The binder covered a patch of the Rap1a immunity protein domain-containing protein from an unclassified Roseobacter, a surface made of several helical stretches and the loops beside them. It was a 72-residue minibinder that reached this patch with its first helix, its third helix and a loop near its C-terminus. All structures and binding effects described here were computed, and none was measured.

The target sequence was: MRVFIAATICVISYWTPNLTLSDTVMNARTLLDACTRVDIDWVNFCNGFMQAAHDQAVGLGLICVPSGTTRLELVETFDVLASRLIALEPTLGEEAGMDVAIIVLSDAYPCN

The binder started as: SHFERMRAEVEHSGNPEAARAFDELMGELEARLAGVPDGEEKDRILDEYKRIALERFPDQLDGGRPLDDEQQ

Co-folded model of the target and the binder:
């Protein structure tokens, strides 16, 4: 009976990391909930979050926002597009909120 | 809603004249939407009033200043 050393190889494939979002990272579903709340603390939080997502997308060369665009407009854009995206692909609600924010904002404000 | 979040910012600003003016603008919006079904016309009216609110309440809407204005 030959020892199947392929078991070691199978153990390696068993070790391929499922990159799960840390419990301390705000996921997209939680971010969307925060960005649809009307209490001022969450309004301020979401405005700041969308500013940061925008600034990172600029740094990555992914977004071209028209002159005169505001943080409030970014939040509305996120709320509309992220809601639609998660309704179509619910597993995206478990992704990092920053990643989904960058994706949907860059889609709304393409550089061409 | 987006207008409800704007209203929270206006209320937080502590300017009661601005809060009254914002509530009047929202009343005007409600009247403009009366009998208008969901669709392109409703969306245009909502977009128009969003722009009016951003122009009329720049000091009360914390995120209402243009992104490019904050670096001037």
């Amino acid at each position: 009976m030959r020892v199947f050393i392929a078991a070691t190889i199978c153990v390696i494939s068993y070790w391929t990391p499922n990159l799960t979002l840390s419990d301390t990272v705000m996921n997209a579903r939680t971010l969307l909930d925060a960005c649809t709340r009307v209490d001022i603390d969450w309004v301020n939080f979401c405005n700041g979050f969308m500013q940061a997502a925008h600034d990172q997308a600029v740094g990555l060369g992914l977004i071209c926002v028209p002159s005169g665009t505001t943080r409030l407009e970014l939040v509305e854009t996120f709320d509309v597009l992220a809601s639609r995206l998660i309704a179509l692909e619910p597993t995206l609600g478990e992704e990092a909120g920053m990643d989904v924010a960058i994706i949907v904002l860059s889609d709304a404000y393409p550089c061409n | 809603s987006h207008f409800e979040r704007m209203r929270a910012e206006v209320e937080h600003s502590g300017n009661p004249e601005a809060a009254r003016a914002f509530d009047e603008l929202m009343g005007e919006l409600e009247a403009r939407l009366a009998g208008v079904p969901d669709g392109e016309e409703k969306d245009r009216i909502l977009d128009e009033y969003k722009r009016i609110a951003l122009e009329r309440f720049p000091d009360q809407l914390d995120g209402g200043r243009p992104l490019d204005d904050e670096q001037q």

The first candidate made the substitution R65->M in the binder's loop, where the arginine only grazed target T69, T70 and R71. Carrying it, the binder was predicted to be about unchanged in binding, and it was not kept. Methionine brushed the same residues, while binder H2 traded contact with target L72 for a hydrogen bond to D79. The arginine's charge seemed to matter little.

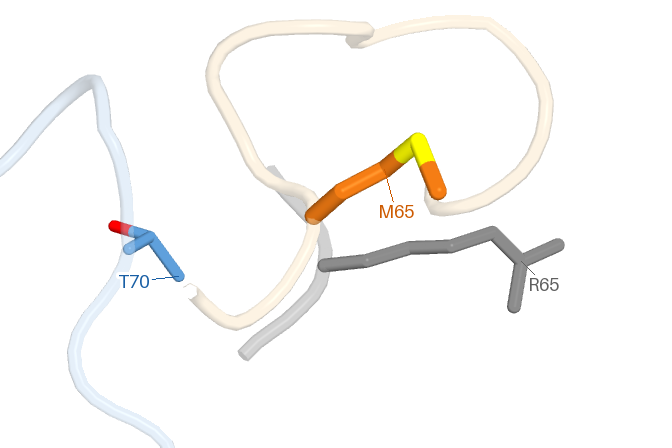
Binder R65->M near target T70, with the old side chain gray, the new one orange and target residues blue. These views use one predicted model apiece and draw its polar contacts as dashes; the text follows the consensus of the predictions, so the two can differ.

E70->R reversed the charge of a binder loop residue that had no lasting contact with the target. With this substitution made, predicted binding stayed put, and the starting design remained the best so far. Arginine found no steady partner either, which probably explained the indifference.

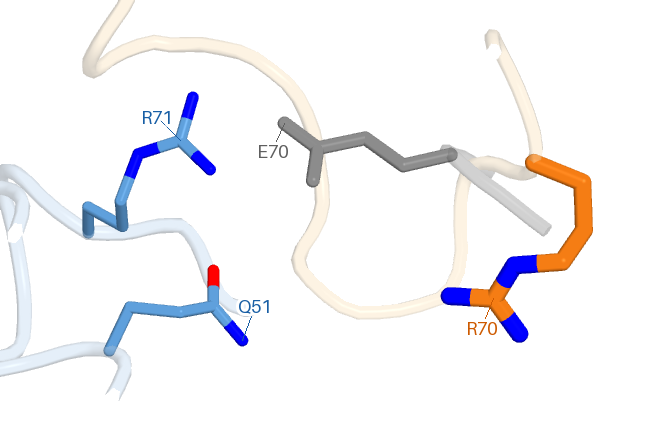
Binder E70->R, with target Q51 and R71.

The next candidate paired L54->N with G63->D. Binder L54, in the third helix, lay at the fringe of target L72, while G63, in the loop, made backbone-to-backbone hydrogen bonds with target R71 and L72. Predicted binding after these substitutions was worse than that of the best design so far, and both were dropped. The model gave no reliable placement for the binder. Aspartate may have crowded the close backbone pairing, or asparagine may have unsettled the helix, but the two could not be separated.

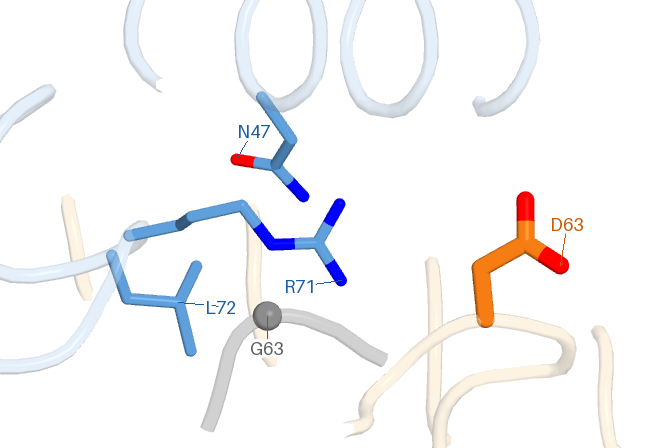
Binder G63->D laid onto the earlier design's pose, with target N47, R71 and L72.

L54->I and L67->V also came together. Besides the marginal L54, this changed binder L67, a loop residue that lay against target H54, T69, T70 and L74 and paired its backbone with T69. When both were put into the binder, predicted affinity rose, making this the best design so far. I54 remained marginal. V67 kept the T69 pairing, nestled among target Q51, H54, T69, R71 and L74, and added a hydrogen bond from its backbone to Q51. Binder R65 gained a backbone bond with target R71 as D62 lost one, and binder E9 picked up target I40. The shorter, branched valine plausibly let the loop sit closer, though neither substitution could take sole credit.

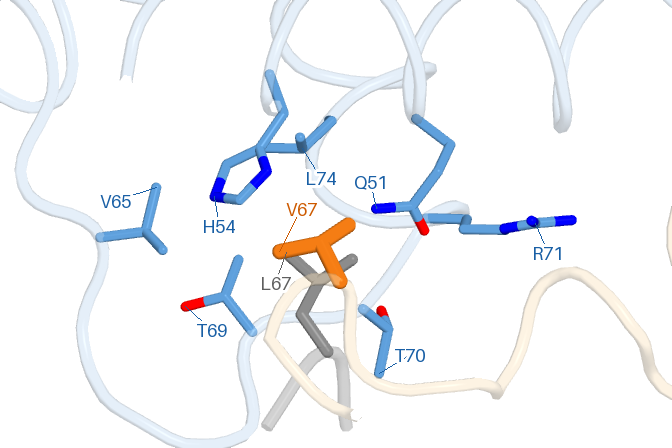
Binder L67->V among target Q51, H54, T69, R71 and L74.

E9->Y changed a residue of the binder's first helix that rested on target I40 and V43. Carrying it, the binder was predicted to be severely impaired in binding relative to the best design so far, and glutamate stayed. No trustworthy bound arrangement emerged. Perhaps the rigid ring could not fit where the slimmer, flexible glutamate had lain.

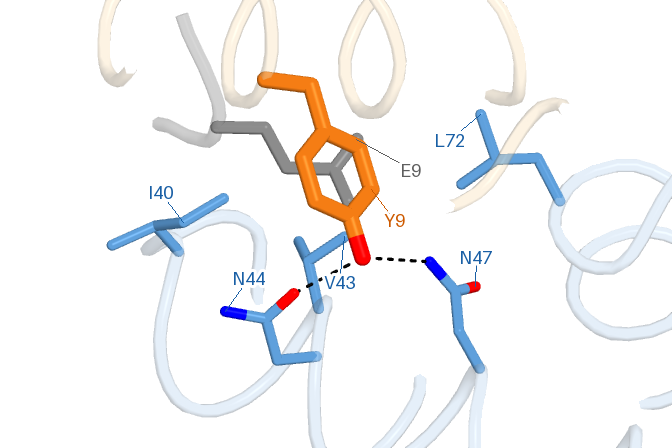
Binder E9->Y, with target I40, V43 and N47.

V67->Q replaced the binder valine seated among target Q51, H54, T69, R71 and L74. With this substitution made, predicted binding went down, and it was discarded. Glutamine kept the backbone bonds, reached target V65, and hydrogen-bonded to target H54 and the backbone of target P66. However, it no longer packed against Q51 or R71, and the new polar bonds apparently did not repay the loss of that close fit.

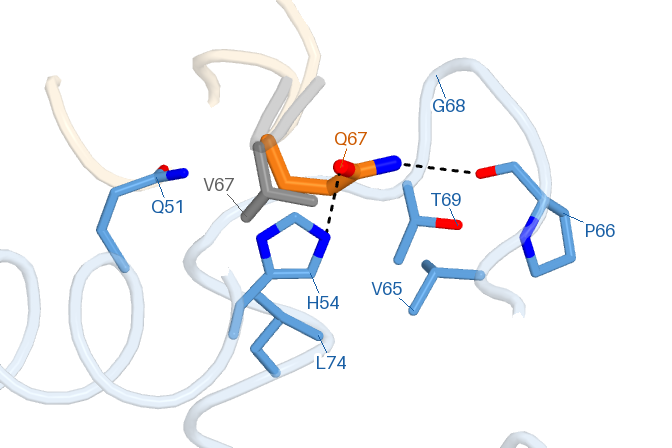
Binder V67->Q, with target Q51, H54, V65 and P66.

H2->A trimmed a residue at the start of the binder's first helix that touched target L72, V75 and E76. Predicted binding afterward was better than that of the best design so far, so the alanine was carried forward. It still touched L72 and E76 but no longer reached V75. The contacts did not explain the gain, although alanine's strong preference for helices may have helped.

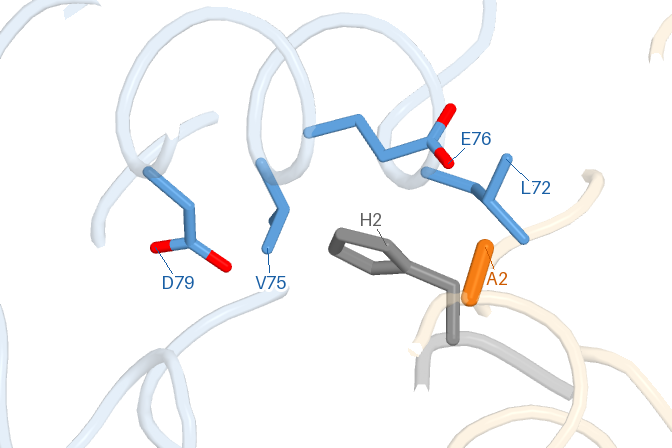
Binder H2->A, with target L72, V75 and E76.

P66->K altered the binder loop proline that leaned on target G68. When it was put into the binder, predicted affinity roughly held, and it was not adopted. Lysine leaned on G68 too. Binder D62 gained a hydrogen bond to target N47, D62 and R65 settled against target R71, and binder A2 left target L72. The proline ring itself seemed dispensable.

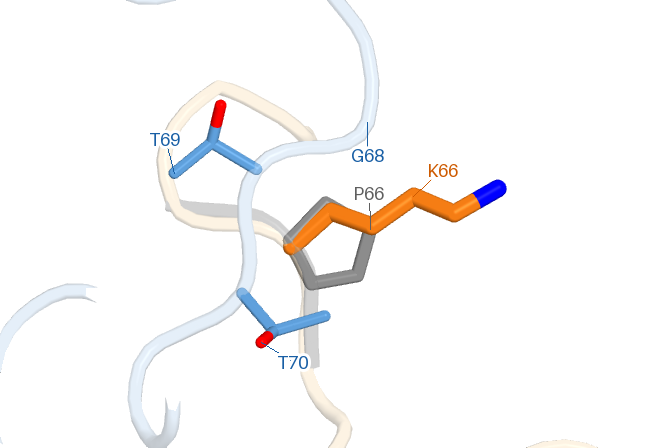
Binder P66->K, with target G68, T69 and T70.

V67->R put a long, charged side chain in place of the binder valine next to target Q51, H54 and L74. Carrying it, the binder was predicted to be impaired in binding, so valine was retained. Arginine hydrogen-bonded to target H54 and to the backbone of target V65 and P66. Like glutamine, it gave up packing against target Q51 and R71, again suggesting that fit counted for more here than added hydrogen bonds.

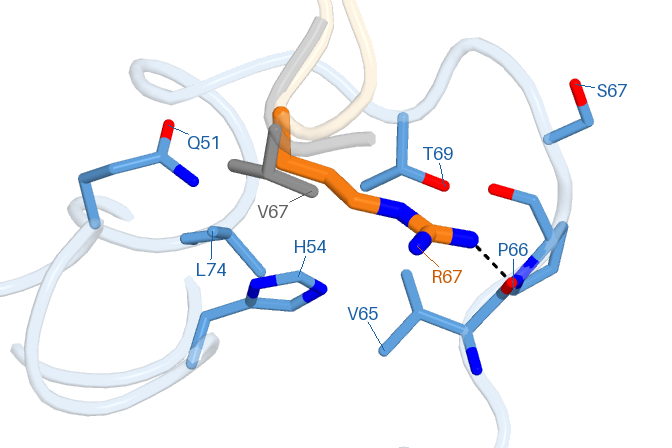
Binder V67->R, with target Q51, H54, V65 and P66.

The next candidate combined R5->W and P66->L. Binder R5, in the first helix, hydrogen-bonded to the backbone of target C35 and R37 and lay against C35 and V43, while binder P66 touched target G68. With both substitutions made, predicted binding went down sharply, and neither was kept. The complex could not be modelled with confidence. Tryptophan was the likelier cause, since it cannot reproduce arginine's fan of hydrogen-bond donors and position 66 had tolerated lysine, but this remained an inference.

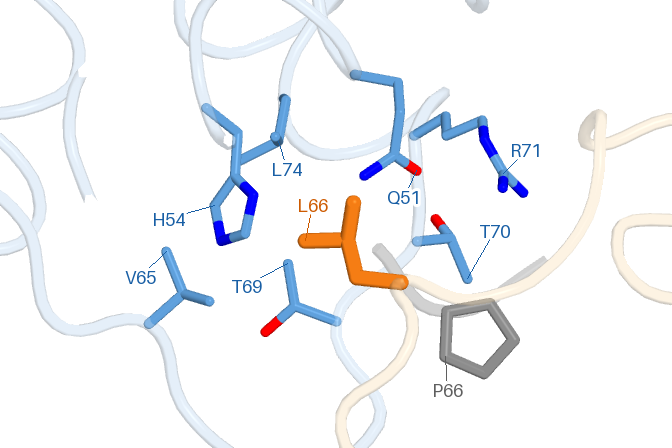
Binder P66->L, with target T69, T70 and R71.

R65->E and P66->A changed neighbors in the binder's loop. R65 paired its backbone with target R71, bringing like charges close, and P66 rested on target G68. Predicted binding after the pair was worse than that of the best design so far, which stood. E65 kept the backbone bond and lay against R71, while A66 still met G68. Removing a likely repulsion might have been expected to help, and the contacts did not account for the decline.

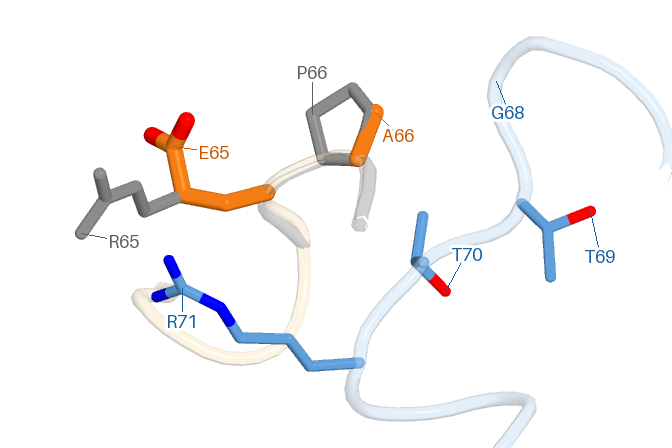
Binder R65->E and P66->A, with target G68, T70 and R71.

E4->D shortened a residue in the binder's first helix that touched target V38. When it was put into the binder, predicted affinity held about level, and glutamate remained. Aspartate touched V38 as well, so the extra length seemed unnecessary.

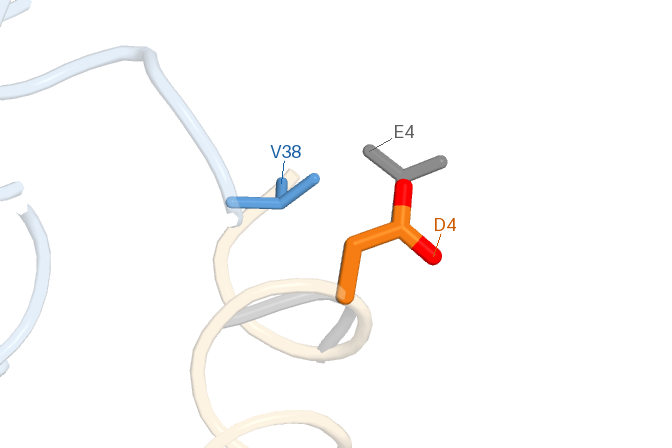
Binder E4->D beside target V38.

R5->A removed the binder side chain that bonded to the backbone of target C35 and R37 and rested on C35 and V43. Carrying it, the binder was predicted to be impaired in binding, and arginine stayed. Alanine kept only the V43 contact. With no other substitution involved, this pointed to the arginine's reach and its bonds to the target backbone as real contributors in the model.

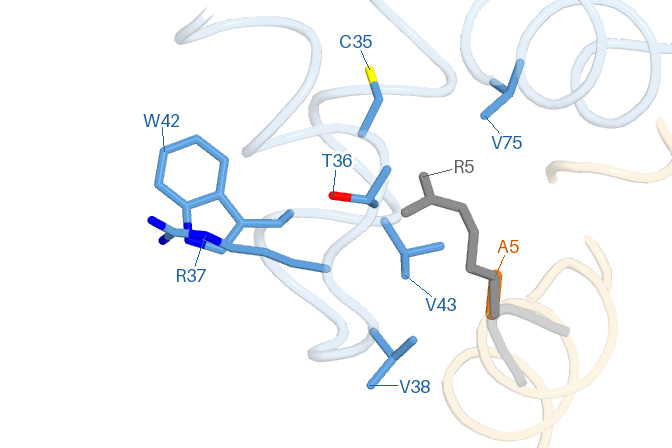
Binder R5->A, with target C35, R37, V38 and V43.

G63->S added a small side chain to the binder glycine whose backbone paired with target R71 and L72. With this substitution made, predicted binding went up greatly, giving a new best design so far. Serine kept the backbone bond to L72, though not the one to R71, lay against L72 and hydrogen-bonded to target N47. Binder K50 also met L72 as A2 left it, and binder D62 gained contacts with target N47 and R71. Those D62 contacts had appeared with P66->K without benefit, so the serine's own were the likelier explanation. Its hydroxyl seemed small enough to reach a polar partner in tight quarters.

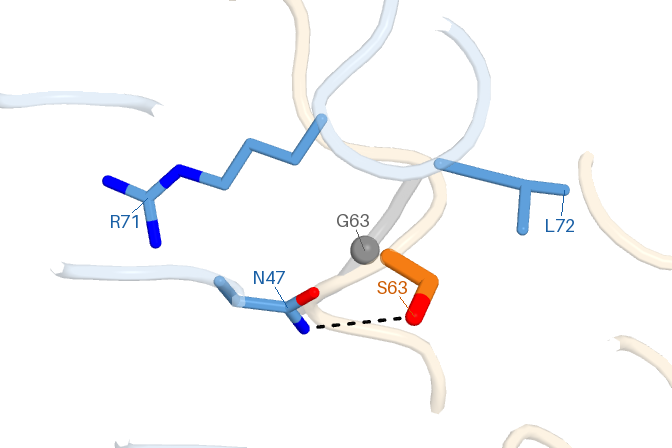
Binder G63->S, with target N47, R71 and L72.

D62->L and Q71->N both fell in the binder's loop. D62 hydrogen-bonded to target N47 and lay against R71 in a salt bridge, whereas binder Q71 had no steady partner. Predicted binding after these substitutions was worse than that of the best design so far, and both were set aside. L62 only skimmed R71, and N71 made no stable contact. Binder S63 regained its backbone bond with R71 but lost its bond to N47, and binder D68 lost one to target S67. Disruption of the polar network around the aspartate was the probable cause, though it was not tested alone.

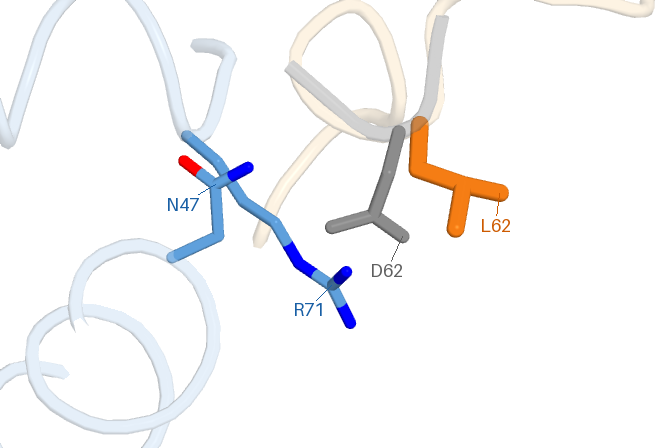
Binder D62->L, with target N47 and R71.

Another candidate joined H12->F with K50->H. Binder H12, in the first helix, touched target I40, while K50, in the third, lay against target L72 and E76 and formed a salt bridge with E76. When both were put into the binder, predicted affinity fell steeply, so neither was kept. F12 still touched I40, but H50 retained only L72. Histidine is shorter than lysine and mostly uncharged, making the lost salt bridge the leading suspect, although phenylalanine may have contributed.

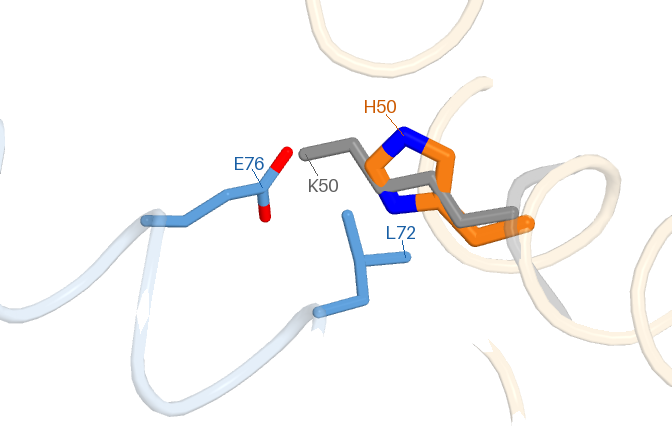
Binder K50->H, with target L72 and E76.

E4->L made the binder residue next to target V38 hydrophobic. Carrying it, the binder was predicted to be essentially unchanged in binding, and the substitution was passed over. Leucine touched V38 just as both acids had, suggesting a peripheral contact with little chemical preference.

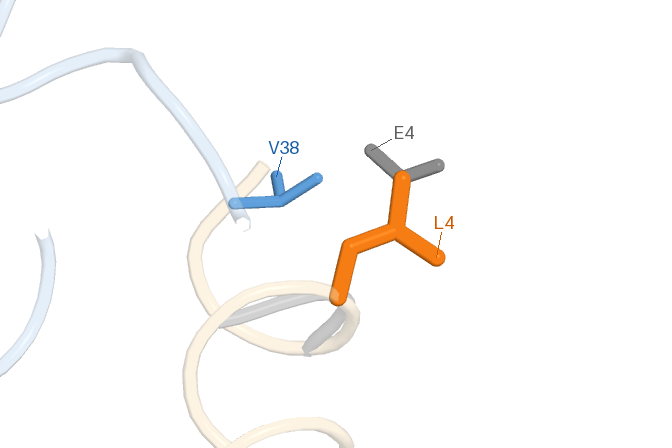
Binder E4->L beside target V38.

V67->F placed an aromatic ring where the binder valine met target Q51, H54, T69, R71 and L74. With this substitution made, predicted binding went down, and valine stayed. Phenylalanine kept the backbone bonds and extended to target V65 and P66, while binder D68 came against target S67. It too lost the packing against Q51 and R71, so size, more than polarity, seemed to be the problem at this position.

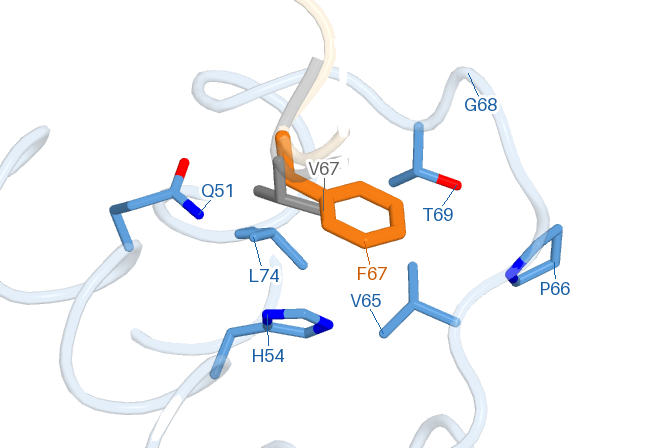
Binder V67->F, with target Q51, H54, V65 and P66.

K50->Y and V67->L replaced both the binder lysine bridging to target E76 and the valine seated beside target Q51 and R71. Predicted binding afterward was far worse than that of the best design so far, and the candidate was dropped. Y50 touched target L72 and E73 and hydrogen-bonded to T70 and the E73 backbone, but lost E76. L67 returned to its starting contacts, without Q51 or R71. The first helix seemed to shift too, with binder R5 losing its bond to target R37 and E9 leaving target I40. Either substitution, or both, could have caused the fall.

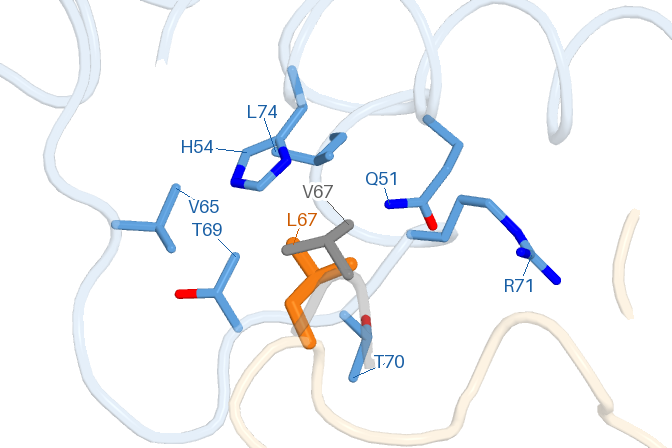
Binder V67->L among target Q51, H54, T69, R71 and L74.

The best design overall was therefore the G63->S candidate, which also carried H2->A, L54->I and L67->V. It had a confidently modelled interface and was predicted to bind far better than the starting design.

Its sequence was: SAFERMRAEVEHSGNPEAARAFDELMGELEARLAGVPDGEEKDRILDEYKRIAIERFPDQLDSGRPVDDEQQ

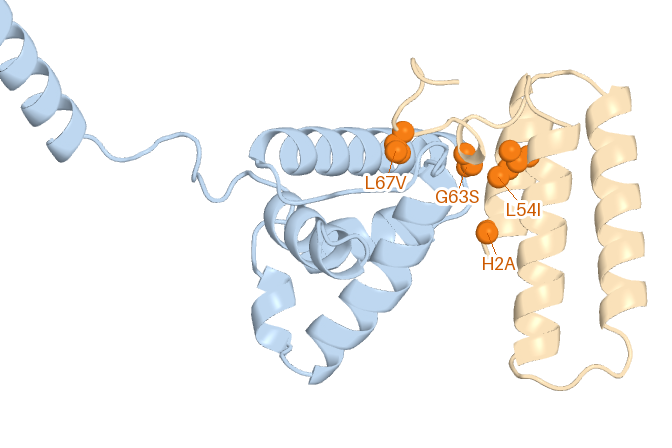
The whole final complex, with the target pale blue, the binder pale orange and side chains that differ from the start as orange spheres.

Taken together, the predictions favored a binder loop lying close along the target, with backbone bonds to target T69, R71 and L72. That loop did best with a compact valine at binder position 67 beside target Q51 and H54, a small serine at 63 reaching target N47 and, probably, an aspartate at 62 facing target R71. In the helices, they favored arginine at binder position 5 for the backbone of target C35 and R37, glutamate over tyrosine at 9 against target I40 and V43, and alanine over histidine at 2. Lysine at 50, opposite target E76, also looked valuable, though it was only ever changed alongside another residue. Binder positions 4 and 70 were tolerant, as were 65 and 66 when changed singly. The things to avoid were long or bulky side chains at 67, a ring at 9, and the loss of the charged side chains at 5 and, most likely, 50 and 62.